The surface that the starting binder covered was largely helical, a stretch of aliphatic and aromatic side chains interspersed with polar and acidic ones. It belonged to a Lactobacillaceae protein annotated as containing the C-terminal domain of the HTH-type transcriptional regulator Rgg, and the sequence used may be just one domain.

Target: MSIINLFSPMQSFYLTQQMLKNGSETIDVNWNHQADFLYIILSTALIMAFQGKIPELAQLIKQAGNSIHNEQYPYEKTELHFIKGLLNYLKGDRIVAKQSIKESIDVFQVLNSPKLVDLYNRRWQEFLNRQKIDNKKFR

Starting design, a three-helix minibinder of 67 residues: MKTLEELKKEADKASKKFKKNMKKAKTMEELIEAIVEYALIMGDLFKQAGDDEYAKRLYNIVELLLN

This is the structural model for those sequences.
């Protein structure tokens, strides 16, 4: 299943043009990889959540939160809130978790993103189904 | 030894392939494969460019995904 198709594409070409105007400088870490890096962190966090890897998930949530400090990333903030909900579920805080999931999907609804609403509802149901299978394994 | 222009070309190619692979991924395994491929290519490119810190961050993602 595709996780996300709605993140902004990388703008490496624009940043490359800005770097070239200085000519003599070393490679700048601003190869427009901040958005890709955040997307990779959030995608990996979702995978860790599905695998039940709580310490790794918490680490990635912290890294994503440190990278999202302004209003430029409303979709990423919402996805991070959803992923925090998954962590709370894994830790046994199921009421708080379900509230976070509902809030995240409601935000995608407000943002008029019906594809994201559908995607994150499916992600939530897939996560719950995987938790049923994993609970049976540990009995 | 690759020039800055060659490294940027390779980074653009890797990013385009990553976006395509992420759109097409239908299973968790395919998603993991797409992320790992991108992170390894970009980690190597950042290391060649002298940015060991970004390379390390990308390699740490690979380690988490593959255990």
């Amino acid at each position: 299943m595709s996780i996300i198709n709605l993140f902004s594409p990388m703008q490496s070409f624009y940043l490359t043009q800005q770097m070239l105007k200085n000519g003599s400088e070393t490679i700048d870490v601003n190869w427009n990889h901040q958005a890709d890096f955040l997307y990779i962190i959030l995608s990996t966090a979702l995978i860790m959540a599905f695998q039940g890897k709580i310490p790794e998930l918490a680490q990635l949530i912290k890294q994503a939160g440190n990278s999202i400090h302004n209003e430029q990333y409303p979709y990423e903030k919402t996805e991070l809130h959803f992923i925090k909900g998954l962590l709370n579920y894994l830790k046994g805080d199921r009421i708080v978790a379900k509230q976070s999931i509902k809030e995240s999907i409601d935000v995608f609804q407000v943002l008029n993103s019906p594809k994201l609403v559908d995607l994150y509802n499916r992600r939530w149901q897939e996560f719950l189904n995987r938790q049923k299978i994993d609970n049976k394994k540990f009995r | 030894m690759k020039t800055l222009e060659e490294l940027k070309k390779e980074a653009d190619k890797a990013s385009k392939k990553f976006k395509k692979n992420m759109k097409k991924a239908k299973t968790m395994e395919e998603l993991i494969e797409a992320i790992v491929e991108y992170a390894l290519i970009m980690g190597d490119l950042f290391k060649q460019a002298g940015d060991d810190e970004y390379a390390k961050r990308l390699y740490n993602i690979v380690e988490l995904l593959l255990n």

Every structure and binding effect described here was predicted by computer, not measured. Each round made one or more replacements in the running best and was compared with it.

Round 1 made p.Lys8Phe in the binder's first helix, where lysine had no steady contact with the target. With it, the binder was predicted to bind far less readily. The variant had no reliable placement on the target, so contacts could not explain the loss, and it was dropped.

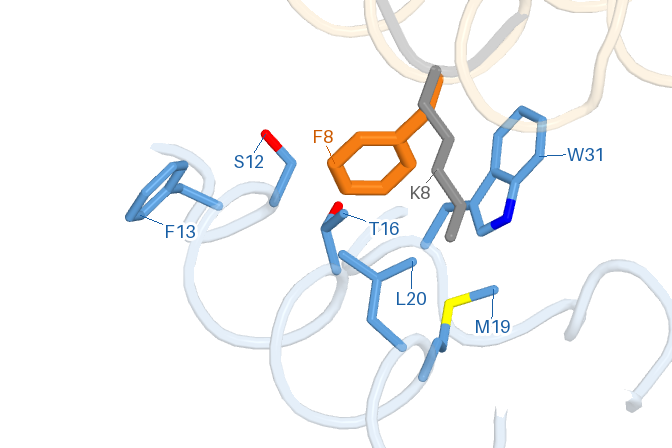
The p.Lys8Phe variant laid onto the earlier pose, with the old side chain gray, the new one orange, and target residues including Phe13, Met19 and Trp31 blue. These views use one predicted model apiece and draw its polar contacts as dashes; the text follows the consensus of the predictions, so the two can differ.

Round 2 made p.Leu58Tyr in the third helix, where leucine rested against target Phe37. This was expected to improve binding, and it became the running best. Tyrosine still met Phe37, but the binder shifted, bringing its Phe18 and Lys19 onto target Phe13 and its Met22 onto target Pro9. The longer side chain may have seated the binder more favorably.

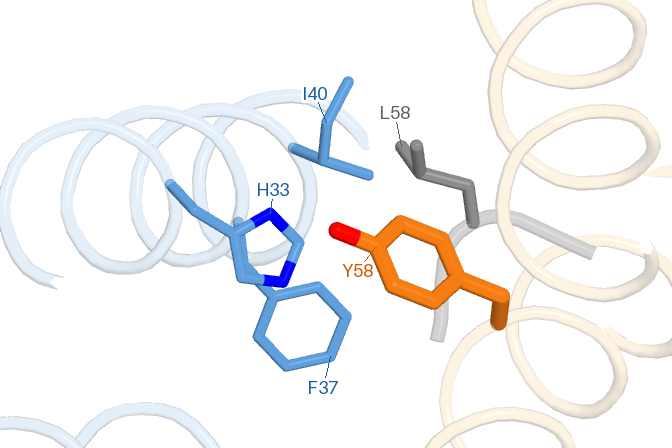
Replacement p.Leu58Tyr beside target His33, Phe37 and Ile40.

Round 3 exchanged that tyrosine, on target Phe37, through p.Tyr58Met. With methionine put in, predicted affinity roughly held, and tyrosine stayed. Methionine also lay against Phe37, while the binder moved and lost the three contacts just gained. Apparently neither those contacts nor an aromatic ring was essential.

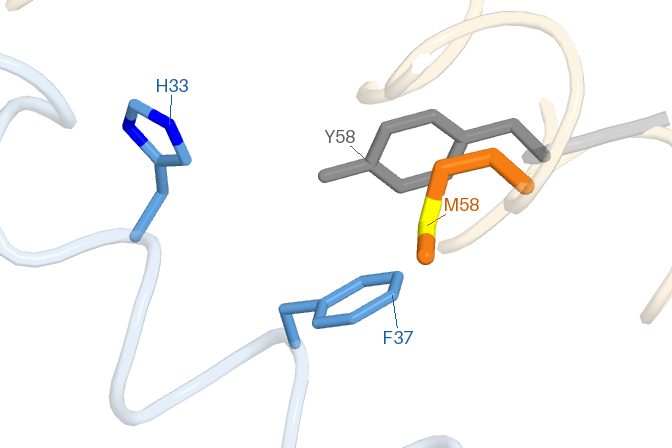
Replacement p.Tyr58Met beside target His33 and Phe37.

Round 4 made p.Ile35Val in the second helix, where isoleucine now touched target Ile40. Here the replacement lowered predicted binding and was discarded. Valine still reached Ile40, but the binder shifted away from target Phe13 and Pro9, despite gains that included a salt bridge from its Lys19 to target Asp36. A side chain one carbon smaller probably filled the site less well.

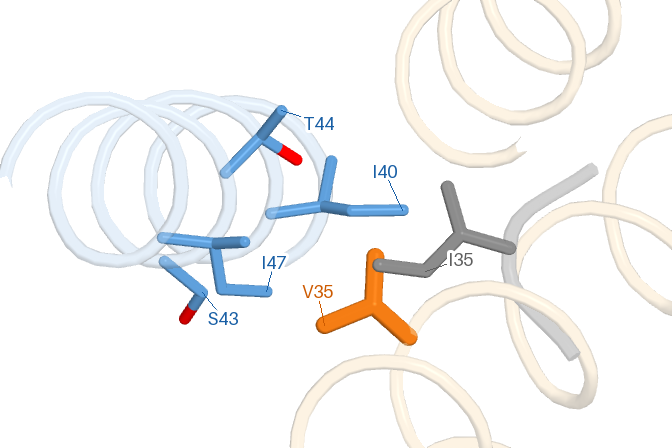
Replacement p.Ile35Val among target Ile40, Ser43, Thr44 and Ile47.

Round 5 combined p.Phe18Leu, p.Lys23Glu and p.Leu64Asp. Phe18 had lain against target Phe13, Tyr39 and Ile40, Lys23 had grazed Pro9 and Met10, and Leu64 had met Glu56, Gln59 and Leu60. The resulting binder was predicted to bind far less readily and was rejected. No dependable pose emerged. Shrinking an aromatic contact and placing an acid beside target Glu56 were both plausible causes, but neither was tested alone.

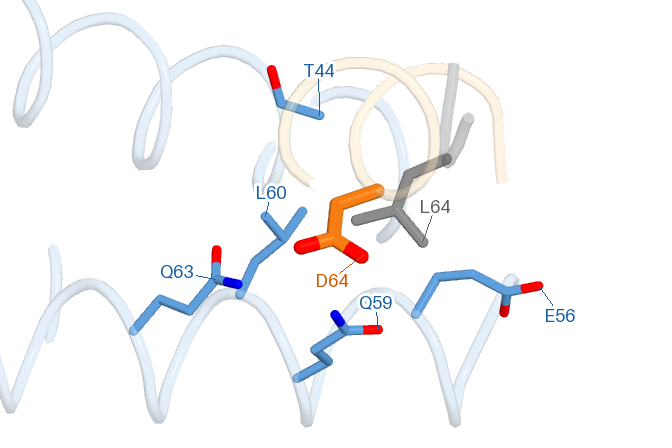
Replacement p.Leu64Asp, with the variant laid onto the earlier pose, near target Glu56, Gln59 and Leu60.

Round 6 made p.Met42Phe in the second helix, where methionine only brushed target His33. This was expected to weaken binding, so methionine remained. Phenylalanine found no lasting partner, and the shifted binder lost its contacts with target Phe13 and Pro9. The rigid ring may have fitted less easily than the flexible chain.

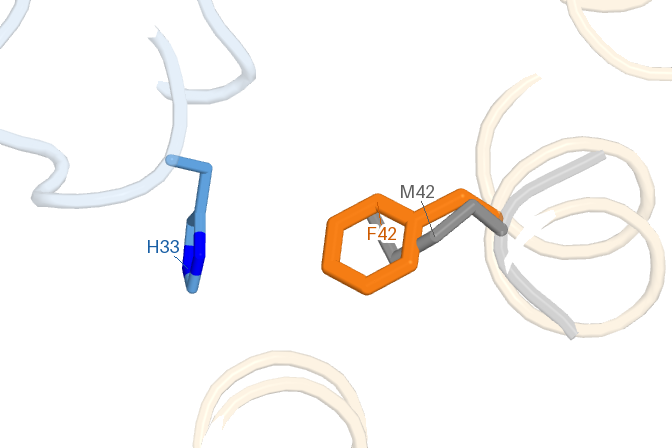
Replacement p.Met42Phe near target His33, with the old binder laid onto the new pose.

Round 7 made p.Leu31Glu in the second helix, where leucine leaned on target Phe7. When glutamate went in, predicted affinity rose, giving a new running best. Glutamate lay against target Ile4, while binder Phe18 left target Phe13. These contacts did not clearly explain the gain, though the target's N-terminal loop offered backbone groups that could suit a carboxylate.

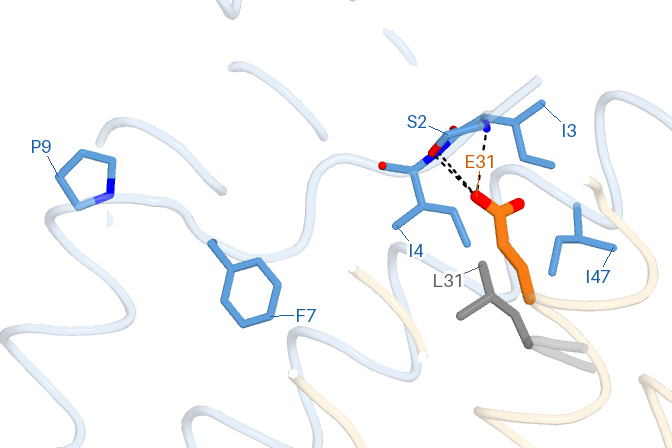
Replacement p.Leu31Glu near target Ser2, Ile3, Ile4 and Phe7.

Round 8 combined p.Leu4Val, p.Ser15Thr and p.Leu64Ser. Leu4 had skimmed target Trp31, Ser15 had skimmed Asp36, and Leu64 had packed against Glu56 and Leu60. Here the set sharply lowered predicted binding and was abandoned. In a shifted pose, Val4 only grazed target Gln11, Thr15 grazed Asp36, and Ser64 grazed Met48 and Lys53. Lost hydrophobic packing at position 64 was a reasonable suspect, although the three effects could not be separated.

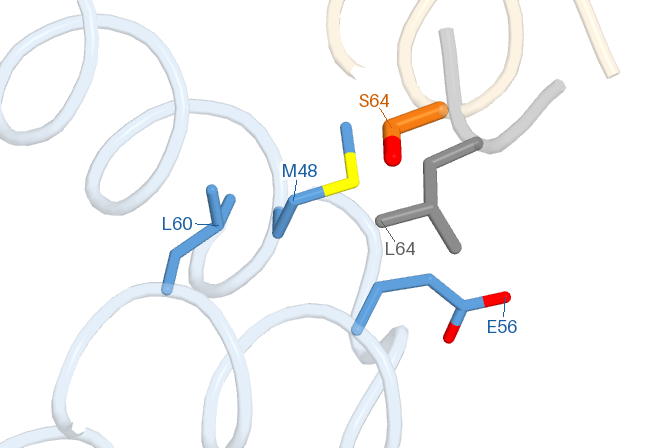
Replacement p.Leu64Ser near target Met48, Glu56 and Leu60.

Round 9 made p.Tyr58Ile, where tyrosine still rested on target Phe37. So altered, the binder was predicted to bind far less readily, and tyrosine was retained. Isoleucine touched Phe37 and Ile40, but the binder moved, so that its Ala39 and Met42 met target Ile40 in place of its Phe18 and Ile35. A short side chain branched next to the backbone seemed ill suited to a site that accepted tyrosine and methionine.

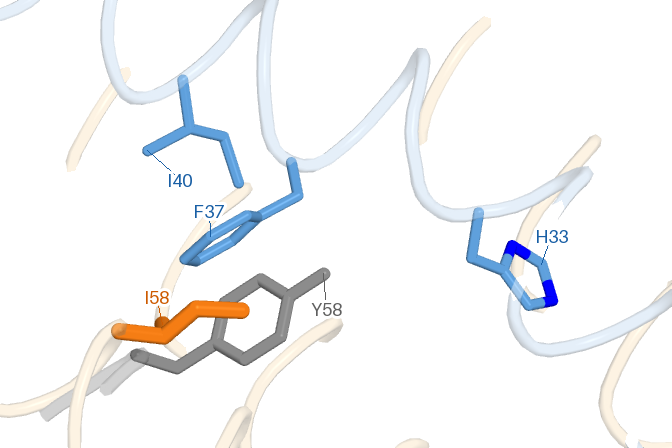
Replacement p.Tyr58Ile beside target His33, Phe37 and Ile40.

Round 10 made p.Met28Trp in the second helix, where methionine contacted target Ile47. This was expected to weaken binding greatly and was not kept. Tryptophan reached both Ile47 and Phe50, yet the pose changed. The bulky ring perhaps won its extra contact by displacing the rest of the binder.

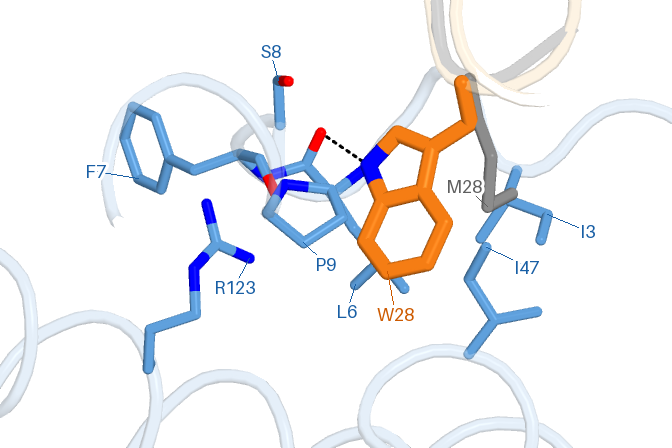
Replacement p.Met28Trp near target Ile3, Phe7 and Ile47, with the old binder laid onto the new pose.

Round 11 combined p.Ser15Arg, p.Ile35Leu and p.Arg57Glu. Ser15 had made slight contact with target Asp36, Ile35 had packed against Ile40, and Arg57 against Phe37. With all three put in, predicted affinity rose, and all were carried forward. Arg15 formed a salt bridge with target Asp36, Leu35 met Ser43, and Glu57 stayed on Phe37. The new charge pair was an attractive explanation, but the gain belonged to the set.

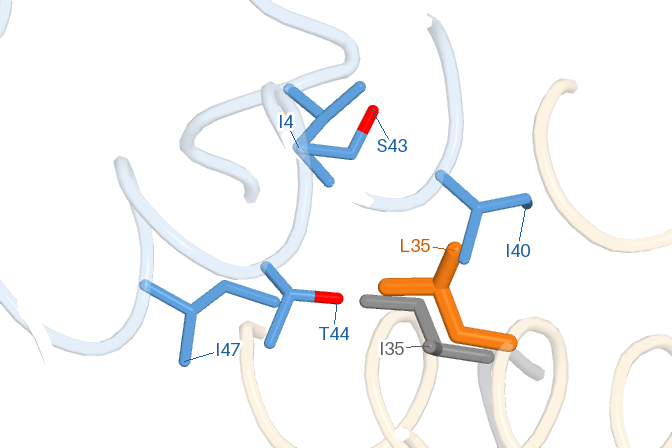
Replacement p.Ile35Leu among target Ile40, Ser43, Thr44 and Ile47.

Round 12 made p.Phe46Arg in the second helix, where phenylalanine lay against target Ile27, Trp31 and His33. Here the replacement raised predicted binding and joined the running best. Arginine packed against Trp31 and hydrogen-bonded to its backbone. Binder Ala11, Arg15 and Tyr38 also gained contacts with target Trp31, Asn30 and Asp36, respectively. Arginine probably suited this loop because its long stem could cover a ring while its tip bonded to exposed backbone.

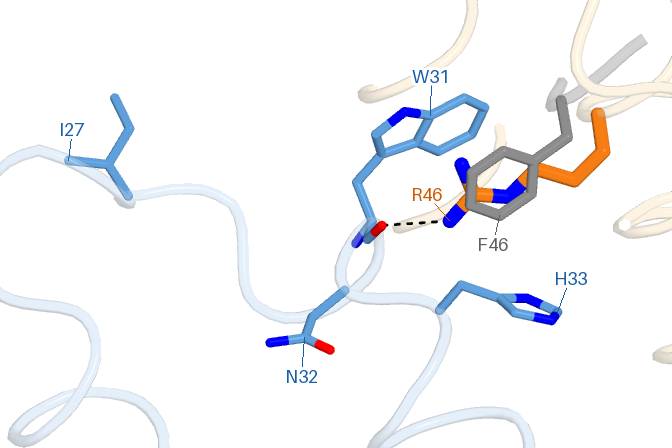
Replacement p.Phe46Arg beside target Ile27, Trp31, Asn32 and His33.

Round 13 made p.Tyr58Leu, restoring the starting residue. By then tyrosine packed against target His33 and Phe37 and hydrogen-bonded to Asp36. The reverted binder was predicted to bind less readily, so tyrosine stayed. Leucine touched Phe37 and Ile40 but could not supply the hydrogen bond, and the shifted binder also lost contacts, including a bond from its Glu31 to target Ser2. Since methionine had earlier matched tyrosine, reach may have mattered more than the hydroxyl.

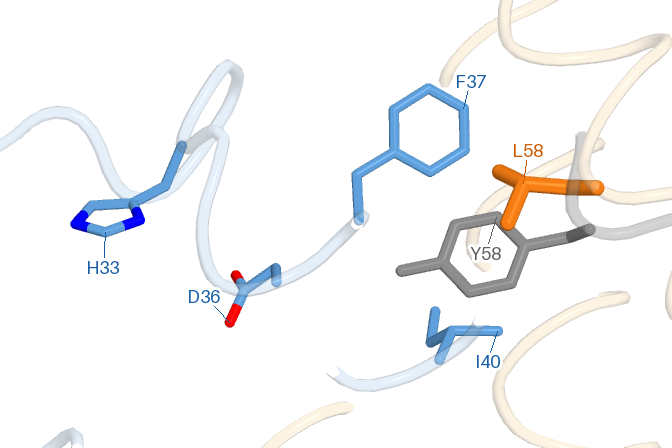
Replacement p.Tyr58Leu beside target His33, Asp36, Phe37 and Ile40.

Round 14 paired p.Met28Glu with p.Leu64Ile. Met28 had touched target Ile3, Ile47 and Gln51, and Leu64 had touched Glu56 and Leu60. The pair was expected to improve binding and became the running best. Glu28 hydrogen-bonded to target Gln51 and formed a salt bridge with Arg130, while Ile64 added Met48 to leucine's partners. Polar pairing, fuller hydrophobic packing or both could have been responsible.

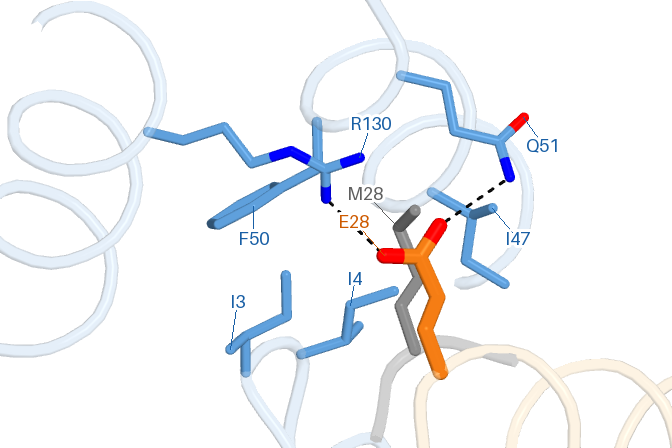
Replacement p.Met28Glu near target Ile47, Gln51 and Arg130.

Round 15 made p.Lys23Met in the first helix, where lysine had no persistent target partner. When methionine went in, predicted affinity fell, and lysine was kept. Methionine found no partner either, while binder Leu35 and Ala39 left target Ile40 and binder Tyr58 lost a hydrogen bond to target His33. Nothing at position 23 itself accounted for these distant losses.

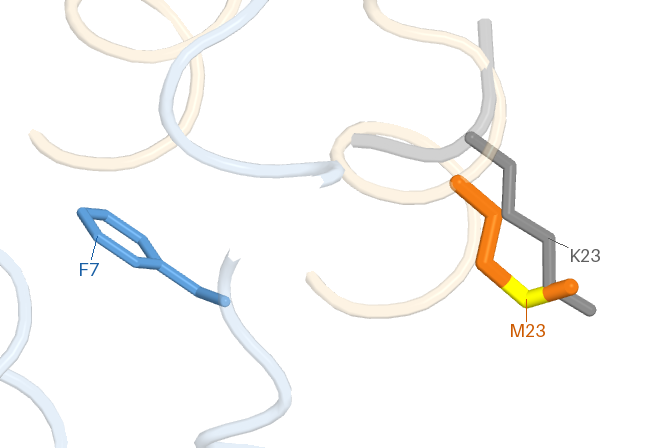
Replacement p.Lys23Met near target Phe7.

Round 16 made p.Leu4Phe in the first helix, where leucine now packed against target Trp31. Here the replacement lowered predicted binding and was set aside. Phenylalanine scarcely reached Trp31, and the losses elsewhere included a salt bridge from binder Lys8 to target Asp28. The ring likely fitted this loop less snugly than leucine.

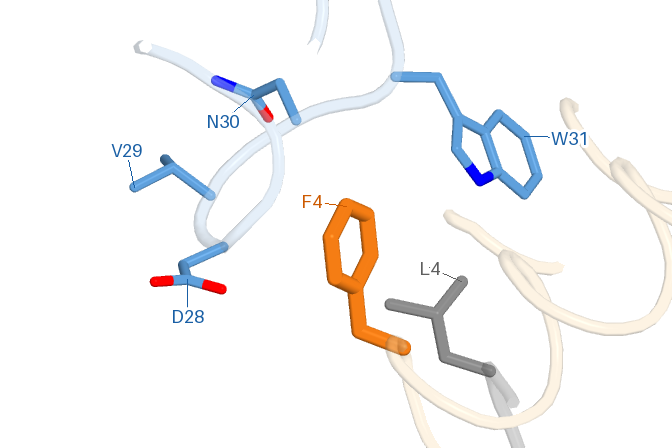
Replacement p.Leu4Phe beside target Asp28, Val29, Asn30 and Trp31.

Round 17 paired p.Arg15Glu with p.Tyr54Met. Arg15 had packed against target Phe13, hydrogen-bonded to the backbone of Asn30 and formed a salt bridge with Asp36, while Tyr54 had rested on His33. Carrying both, the binder was predicted to bind far less readily, and neither was kept. No trustworthy pose was found. Repulsion between Glu15 and target Asp36 was a likely contributor, though removing the ring at position 54 might also have mattered.

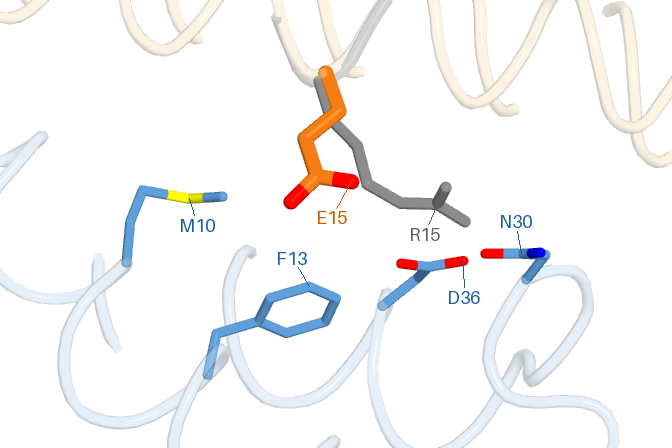
Replacement p.Arg15Glu, with the variant laid onto the earlier pose, near target Phe13, Asn30 and Asp36.

The best design overall was that of round 14, carrying p.Ser15Arg, p.Met28Glu, p.Leu31Glu, p.Ile35Leu, p.Phe46Arg, p.Arg57Glu, p.Leu58Tyr and p.Leu64Ile. It was predicted to bind far better than the start, with a confidently modelled interface.

Final design: MKTLEELKKEADKARKKFKKNMKKAKTEEEEIEALVEYALIMGDLRKQAGDDEYAKEYYNIVEILLN

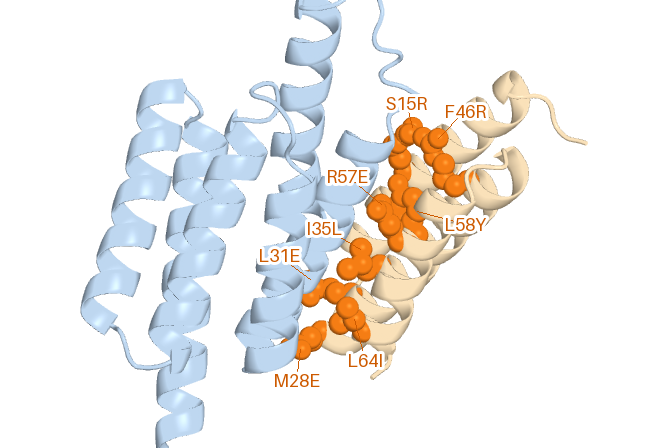
The whole final complex, with the target pale blue, the binder pale orange, and side chains that differ from the start as orange spheres.

The predictions favored a hydrophobic center with matched polar groups around it. Binder Leu35, Tyr38, Ala39, Tyr58 and Ile61 covered target Ile40, and position 58 did best with a long side chain, tyrosine or methionine, against target Phe37. Binder Leu4, Leu7, Lys8, Ala11, Arg46 and Ala49 surrounded target Trp31. Single replacements supported arginine at 46 beside that loop and glutamate at 31 beside the target's N-terminus. Support from combined replacements was less direct, but pointed to a positive residue at 15 facing target Asp36, an acid at 28 facing Arg130, and a branched hydrophobic residue at 64 against Met48 and Leu60.

The predictions disfavored bulky rings at binder positions 4, 8, 28 and 42, valine at 35, methionine at 23, and leucine or especially isoleucine at 58. With less certainty, they also argued against an acid at 15 and small polar or acidic residues at 64.